Researcher: One tyrosine stands out on this bacterial polyketide cyclase, sitting on a helix where the minibinder's third helix and tail both meet it.

The target is MKSVAVFLVSSFMLPAFAGPVQDANKKLVTDFYNMAFNDHKPTEAAKKYFGPKYIQHNPNVPNGAAAFYNYFEGHFKKNPQSKAIIYRTLADGDLVALHLNSKLNDKDPGRAIVDIFRVENGKIVEHWDVVQPVPEKTANGNTMFDGQNEK

The starting binder is QELDTEGMSPLMLFMYEQLLEAYENGKVTDEEFEELKKDLEMLKNGDPSVDEDKLWAAVMNAINPDRPLFH

The predicted pose of the binder on its target:
């Protein structure tokens, strides 16, 4: 009789984790976003966090850091109460996605935004976005972010 | 009067087309339109006093004064 050793291979279904690189990228992008959009320091944020290139995929916006900070310096001067409320930060590979509400002031219902950034060598080098207005009425009674609409 | 678009960069052409559309739709005043159009012509002619990215930002702010089209 030949003994057959049966090796039991346990498949562990680990939860999907962002790795250490993805965690660092999420922090990097969040720190950039808060400096630019909540501290109203878009020029300083671009200098600190952008790489040698900043490739832009929004069809209204040229490539490069200068387009970014020239626009938002003017925008925040006109809208000193504007803020971005980040609800979700997701990372996969070298990409970070932010899900947020961009508001001109506390009375503004805002715009739902998904921003996607690519991180290369610890710097932000590429950007995509989609923007959707926050409506006054919804079919489901929920906010576009967390919780339910107030009455 | 329309500008001659021959020799415009892709970004210059984008700015001009957006500015024309905004003017036709009443989103910018006559004064805003003529001022930005003059700056765009100066940029096309290589005038170093006009920065392309700053002009683009000024055009976007004029045509969308309330809300940015991007983040």
């Amino acid at each position: 009789m030949k003994s057959v050793a049966v090796f039991l291979v346990s498949s562990f279904m680990l939860p999907a984790f962002a790795g250490p690189v993805q965690d660092a990228n999420k922090k990097l992008v969040t720190d950039f976003y808060n400096m630019a959009f909540n501290d109203h320091k878009p020029t300083e944020a671009a200098k600190k966090y952008f790489g040698p290139k900043y490739i832009q995929h929004n069809p209204n916006v040229p490539n490069g850091a200068a387009a970014f900070y020239n626009y938002f310096e003017g925008h925040f001067k006109k809208n000193p109460q504007s803020k971005a409320i980040i609800y979700r930060t997701l990372a996969d590979g070298d990409l970070v996605a932010l899900h947020l509400n961009s508001k001109l002031n506390d009375k503004d219902p805002g715009r739902a935004i998904v921003d996607i950034f690519r991180v290369e060598n610890g710097k932000i080098v590429e950007h995509w976005d989609v923007v959707q207005p926050v409506p006054e009425k919804t079919a489901n009674g929920n906010t576009m972010f967390d919780g339910q609409n107030e009455k | 009067q329309e500008l001659d678009t021959e020799g415009m960069s892709p970004l210059m052409l984008f700015m001009y087309e957006q500015l024309l559309e905004a003017y036709e739709n009443g989103k910018v005043t006559d004064e805003e339109f003529e001022e930005l159009k003059k700056d765009l012509e100066m940029l096309k002619n290589g005038d170093p006093s006009v920065d392309e990215d700053k002009l683009w930002a000024a055009v976007m702010n004029a045509i969308n004064p309330d809300r940015p089209l991007f983040h």

Modeller: That is target Y71. Around it, the binder's third helix lies along target residues 60–71, while its tail reaches the strands. All structures and outcomes here are computed, not measured. Each step is compared with the reference, the best design so far, and substitutions always refer to the binder.

Researcher: What does A57->G + V59->F + H71->Q do?

Modeller: The modelled interface deteriorates. Glycine nearly loses alanine's contact with target N70 and Y71, and F59 finds no steady partner. Binder Q71 keeps histidine's hydrogen bonds and adds one to target R111. The lost methyl may matter, but it isn't tested alone.

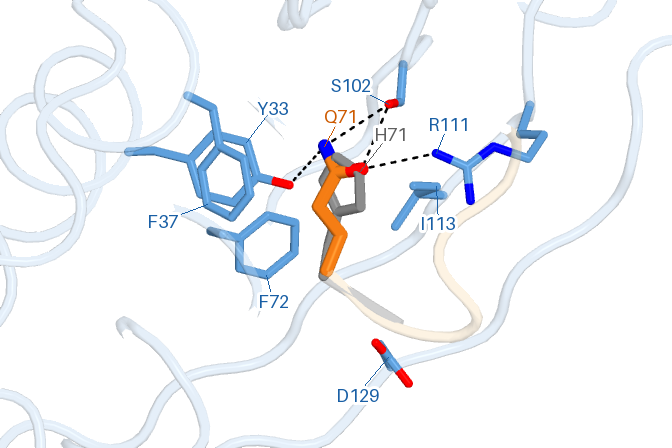
H71->Q near target Y33, S102 and R111, with the old side chain gray, the new one orange and target residues blue. Only one of the repeated predictions is pictured each time, with dashes for its possible hydrogen bonds; the discussion ignores those that don't recur across predictions.

Researcher: And D66->N?

Modeller: Predicted binding is weaker. Both side chains only graze the target, but neighbouring binder R67 loses contact with target L104. The acid may help position the tail.

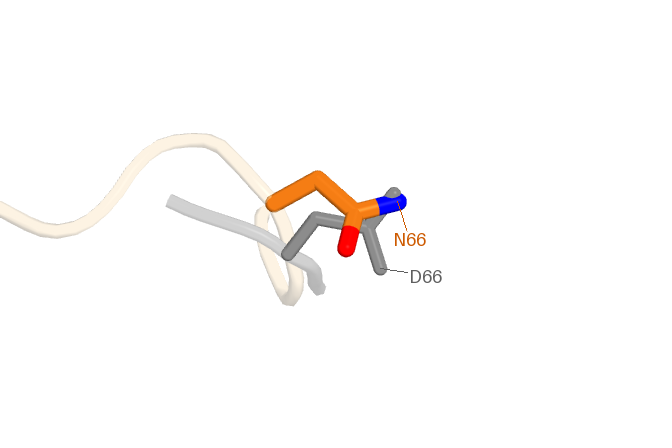
D66->N, with no target residue near enough to draw.

Researcher: L11->M + R67->N + H71->N?

Modeller: This underperforms in silico. M11 still meets target P62, but N67 gives up arginine's salt bridge to target D108 and its contact with L104. Binder N71 keeps its hydrogen bonds while losing target F72. Either shortening could contribute.

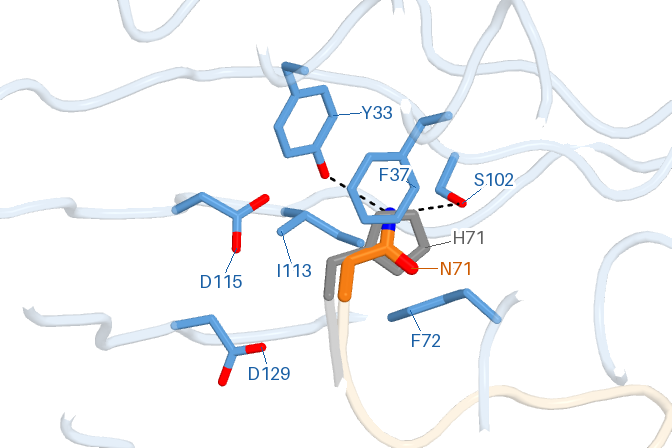
H71->N near target Y33, F37, F72 and S102.

Researcher: What about D53->T + M60->H + F70->N?

Modeller: The modelled interface deteriorates sharply. T53 and H60 keep the same partners. Binder F70 nestled among target N58, V61, Y71 and F72, whereas asparagine hardly reaches them. A small polar group in that largely hydrophobic pocket is the likeliest cause.

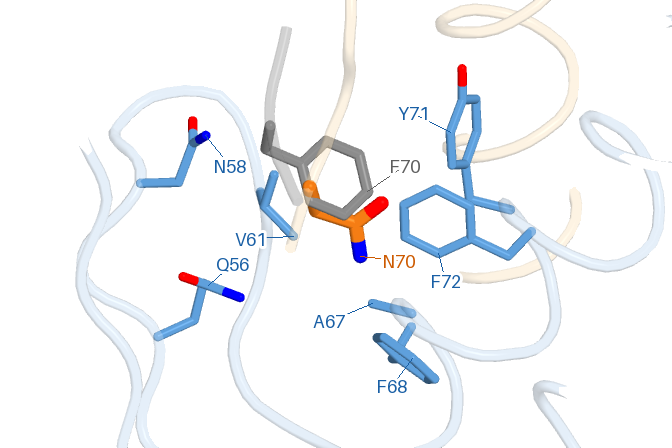
F70->N near target N58, V61, Y71 and F72.

Researcher: L11->Y, in the first helix?

Modeller: Predicted binding is much weaker. Tyrosine touches target P62 as leucine did, but binder D53, K54 and W56 lose contacts. The larger ring may nudge the third helix aside.

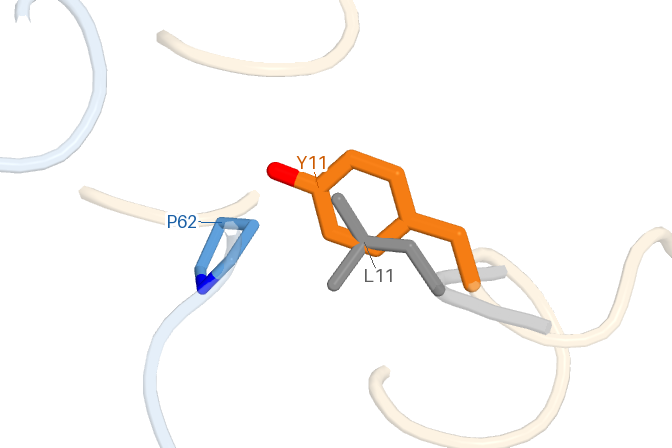
L11->Y beside target P62.

Researcher: W56->Q + P65->E + P68->M?

Modeller: It underperforms badly in silico, with no reliable binding arrangement. Binder W56 had hydrogen-bonded to the backbone of target N60 and covered V61, P62, A67 and Y71. Binder P68 had rested against target Y71, F72 and H75, while P65 was peripheral. Glutamine probably cannot replace the broad indole, though losing prolines may also loosen the tail.

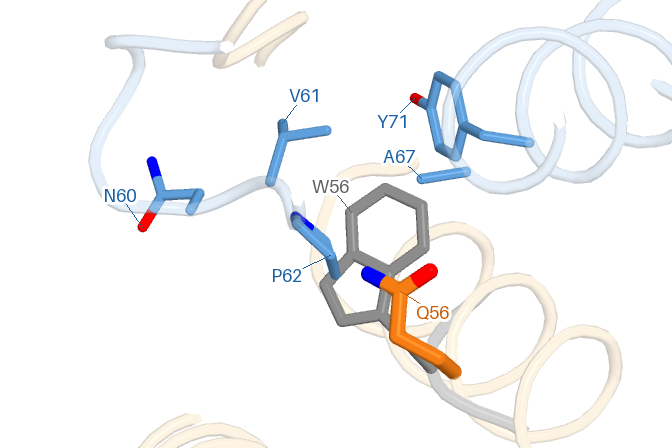
W56->Q near target N60, V61, P62, A67 and Y71.

Researcher: W56->E + D66->F + R67->H?

Modeller: This is predicted to impair binding severely, and the placement is again uncertain. It swaps the indole for an acid and removes the arginine that paired with target D108. Losing tryptophan is common to both steps, which implicates it without isolating it.

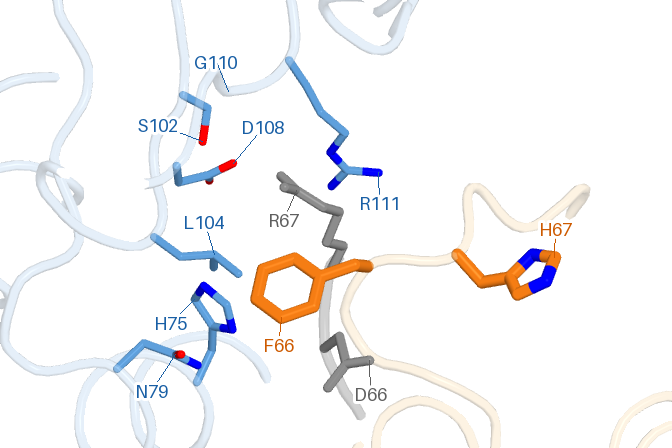
R67->H and D66->F, laid onto the earlier pose, near target H75, L104, D108 and R111.

Researcher: D53->Y?

Modeller: The modelled interface improves, and this becomes the reference. Aspartate touched target A66 and A67; tyrosine keeps both and reaches P62. A ring plausibly suits that nonpolar patch better than a charge.

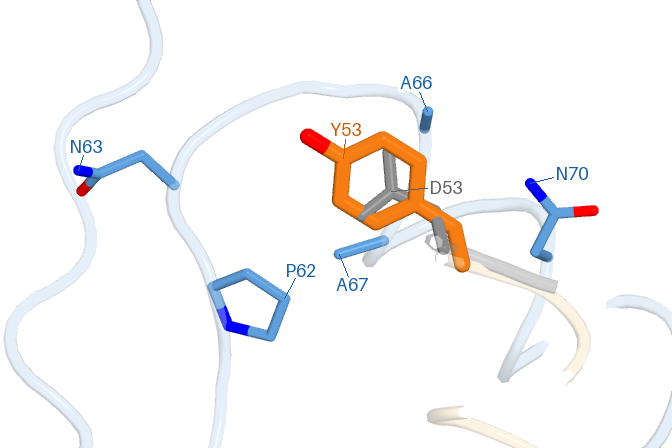
D53->Y near target P62, A66 and A67.

Researcher: N61->Y?

Modeller: Predicted binding is stronger, so binder Y61 is carried forward too. Asparagine only brushed target Y71. Tyrosine lies against target Y71 and G74 and hydrogen-bonds to the backbone of Y71 and H75. Glycine's lack of a side chain probably lets the ring settle close.

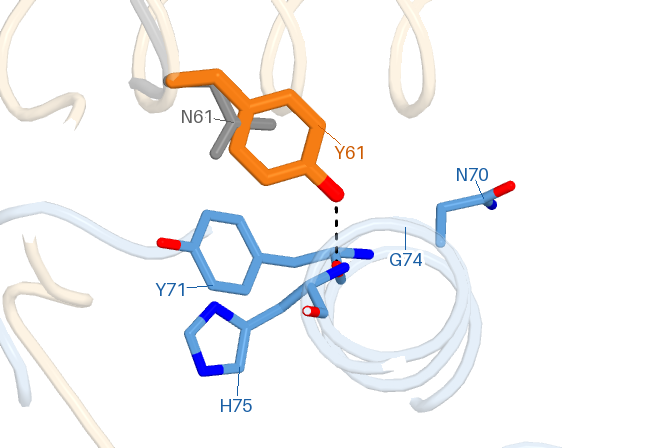
N61->Y near target Y71, G74 and H75.

Researcher: P68->I, in the tail?

Modeller: It is predicted to impair binding. Isoleucine leaves target Y71, F72 and H75 for R111, and binder M60 loses target Y71. Proline's fixed bend may matter more than hydrophobicity.

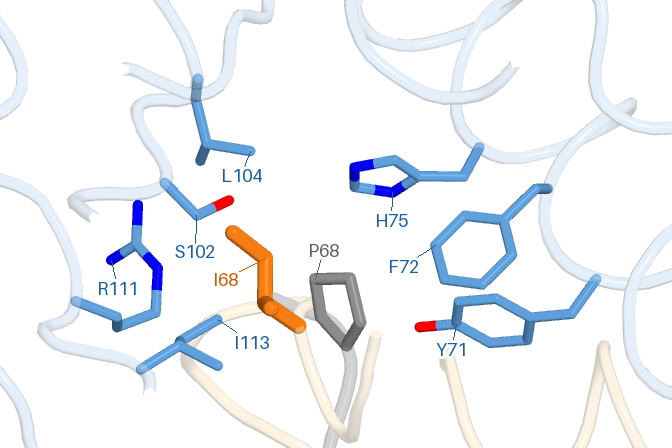
P68->I near target Y71, F72, H75 and R111.

Researcher: M60->Q + L69->I + F70->A?

Modeller: The combination underperforms in silico. Q60 still touches target Y71, but the tail rearranges. Binder A70 leaves the pocket for target D129, I69 trades target N58 and N60 for V61 and Y71, and binder R67 loses its salt bridge. Isoleucine may only partly replace the missing ring.

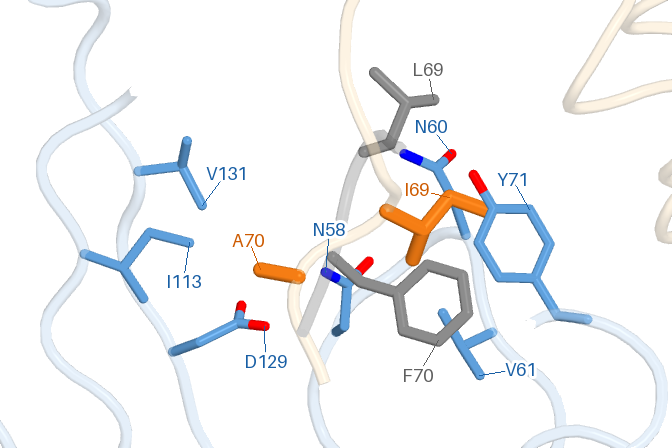
F70->A and L69->I near target N58, V61, Y71 and D129.

Researcher: Q18->K?

Modeller: Predicted binding is about the same, and the reference stays. Glutamine had no steady partner, and lysine merely skims target N60.

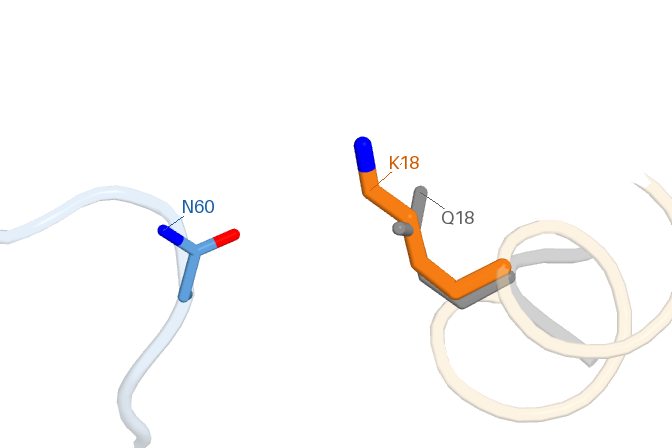
Q18->K beside target N60.

Researcher: Y53->F?

Modeller: The modelled interface holds level, so tyrosine stays. Phenylalanine drops a contact that tyrosine makes with target N70 but keeps P62, A66 and A67. The ring seems to count, and the hydroxyl looks dispensable.

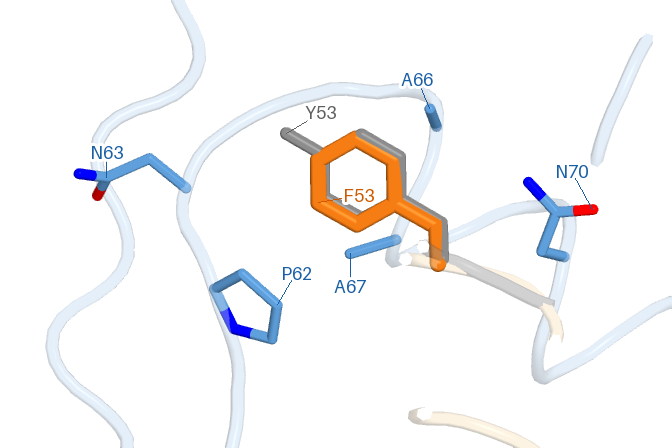
Y53->F near target P62, A66, A67 and N70.

Researcher: P68->E?

Modeller: Predicted binding is weaker. Glutamate moves from the target's aromatic rings to R111 and P133, and binder R67 loses its salt bridge. Isoleucine shifted similarly, which suggests the missing proline matters more than the charge.

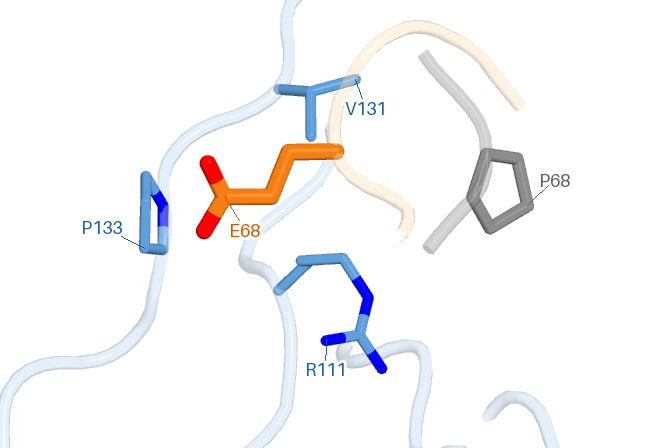
P68->E, with the old binder laid onto the new pose, near target R111, V131 and P133.

Researcher: P48->K + N64->Y + L69->P?

Modeller: This outperforms the reference in silico and replaces it. K48 has no steady target contact, and Y64 just brushes target N60. Binder P69 keeps leucine's contact with target N60 and backbone hydrogen bond to N58. Binder F70 gains target N60 and binder H71 settles against target S102, though binder P68 loses target F72 and H75. A stiffer tail could explain it, but no single substitution can be credited.

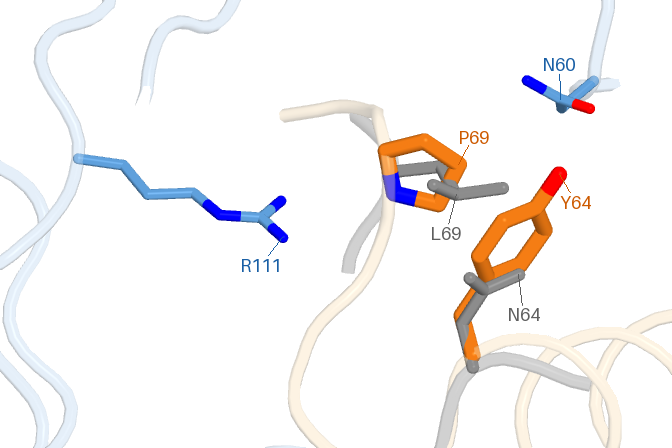
L69->P and N64->Y near target N60 and R111.

Researcher: F70->L?

Modeller: The modelled interface deteriorates greatly. Leucine keeps target V61, Y71 and F72 but loses N58 and N60. Hydrophobicity alone seems insufficient; the pocket apparently needs the ring's reach and flat shape.

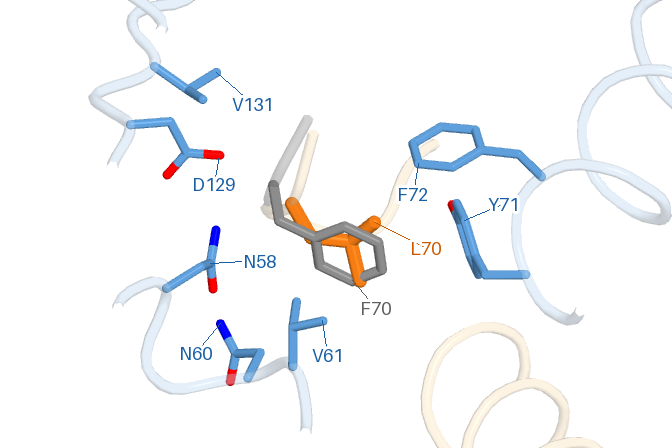
F70->L near target N58, N60, V61, Y71 and F72.

Researcher: Y61->N?

Modeller: Restoring asparagine is predicted to impair binding. The hydrogen bonds to the target backbone and the contact with G74 vanish, leaving glancing contacts with Y71 and K78. That agrees with tyrosine's earlier gain.

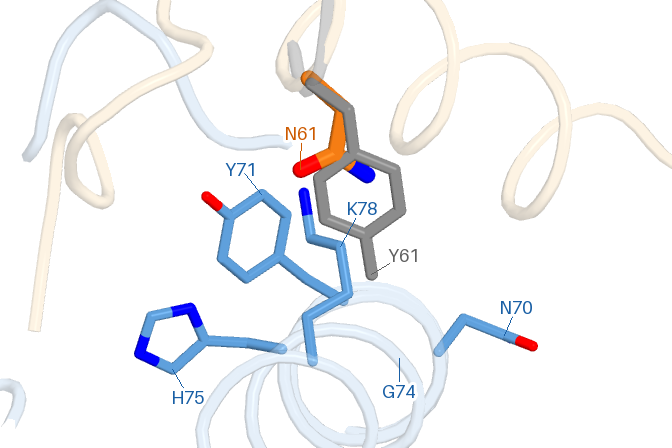
Y61->N near target Y71, G74, H75 and K78.

Researcher: K54->I?

Modeller: Predicted binding is far weaker. Both side chains only graze target N70, so direct contacts don't explain it. Farther away, binder P65 loses a backbone hydrogen bond to target K78, and binder F70 and H71 lose their recent gains.

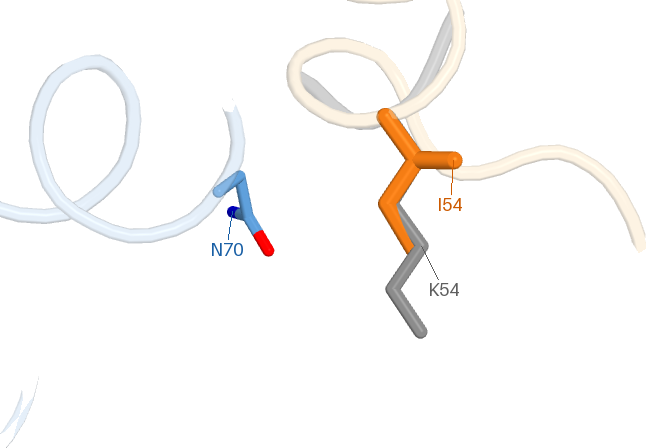
K54->I beside target N70.

Researcher: Which design is best overall?

Modeller: The one with P48->K + D53->Y + N61->Y + N64->Y + L69->P. Its predicted binding is far stronger than the start's, and its interface is modelled with confidence.

Its sequence is QELDTEGMSPLMLFMYEQLLEAYENGKVTDEEFEELKKDLEMLKNGDKSVDEYKLWAAVMYAIYPDRPPFH

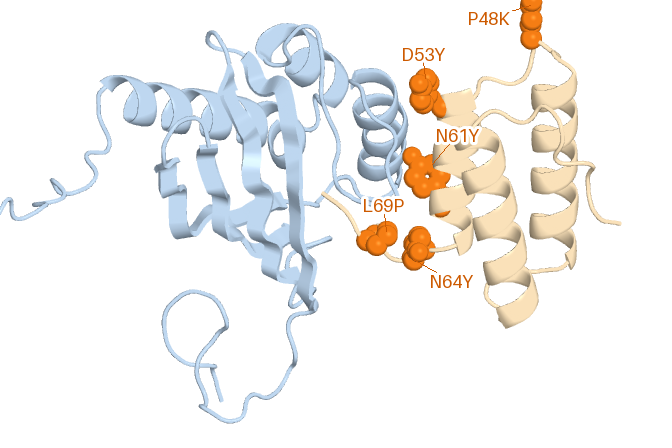
The final complex, with the target pale blue, the binder pale orange and side chains that differ from the start as orange spheres.

Researcher: What does this target want from a binder?

Modeller: The predictions favor aromatic rings around target Y71 and the nearby loop. On the binder, that means tyrosine or phenylalanine at 53 over target P62, A66 and A67, tyrosine at 61 against target G74, and phenylalanine at 70 in the pocket by target V61 and F72. They also favor binder P68, probably to shape the tail.

Other binder residues have support only from combined substitutions: W56 spanning the target loop and helix, P69 beside target N60, R67 pairing with target D108, and H71 hydrogen-bonding to target Y33 and S102.

The predictions argue against shrinking the binder's side chains at 56, 61 or 70, replacing its P68, or putting tyrosine at 11. They also favor keeping binder K54 and D66, although both hardly touch the target.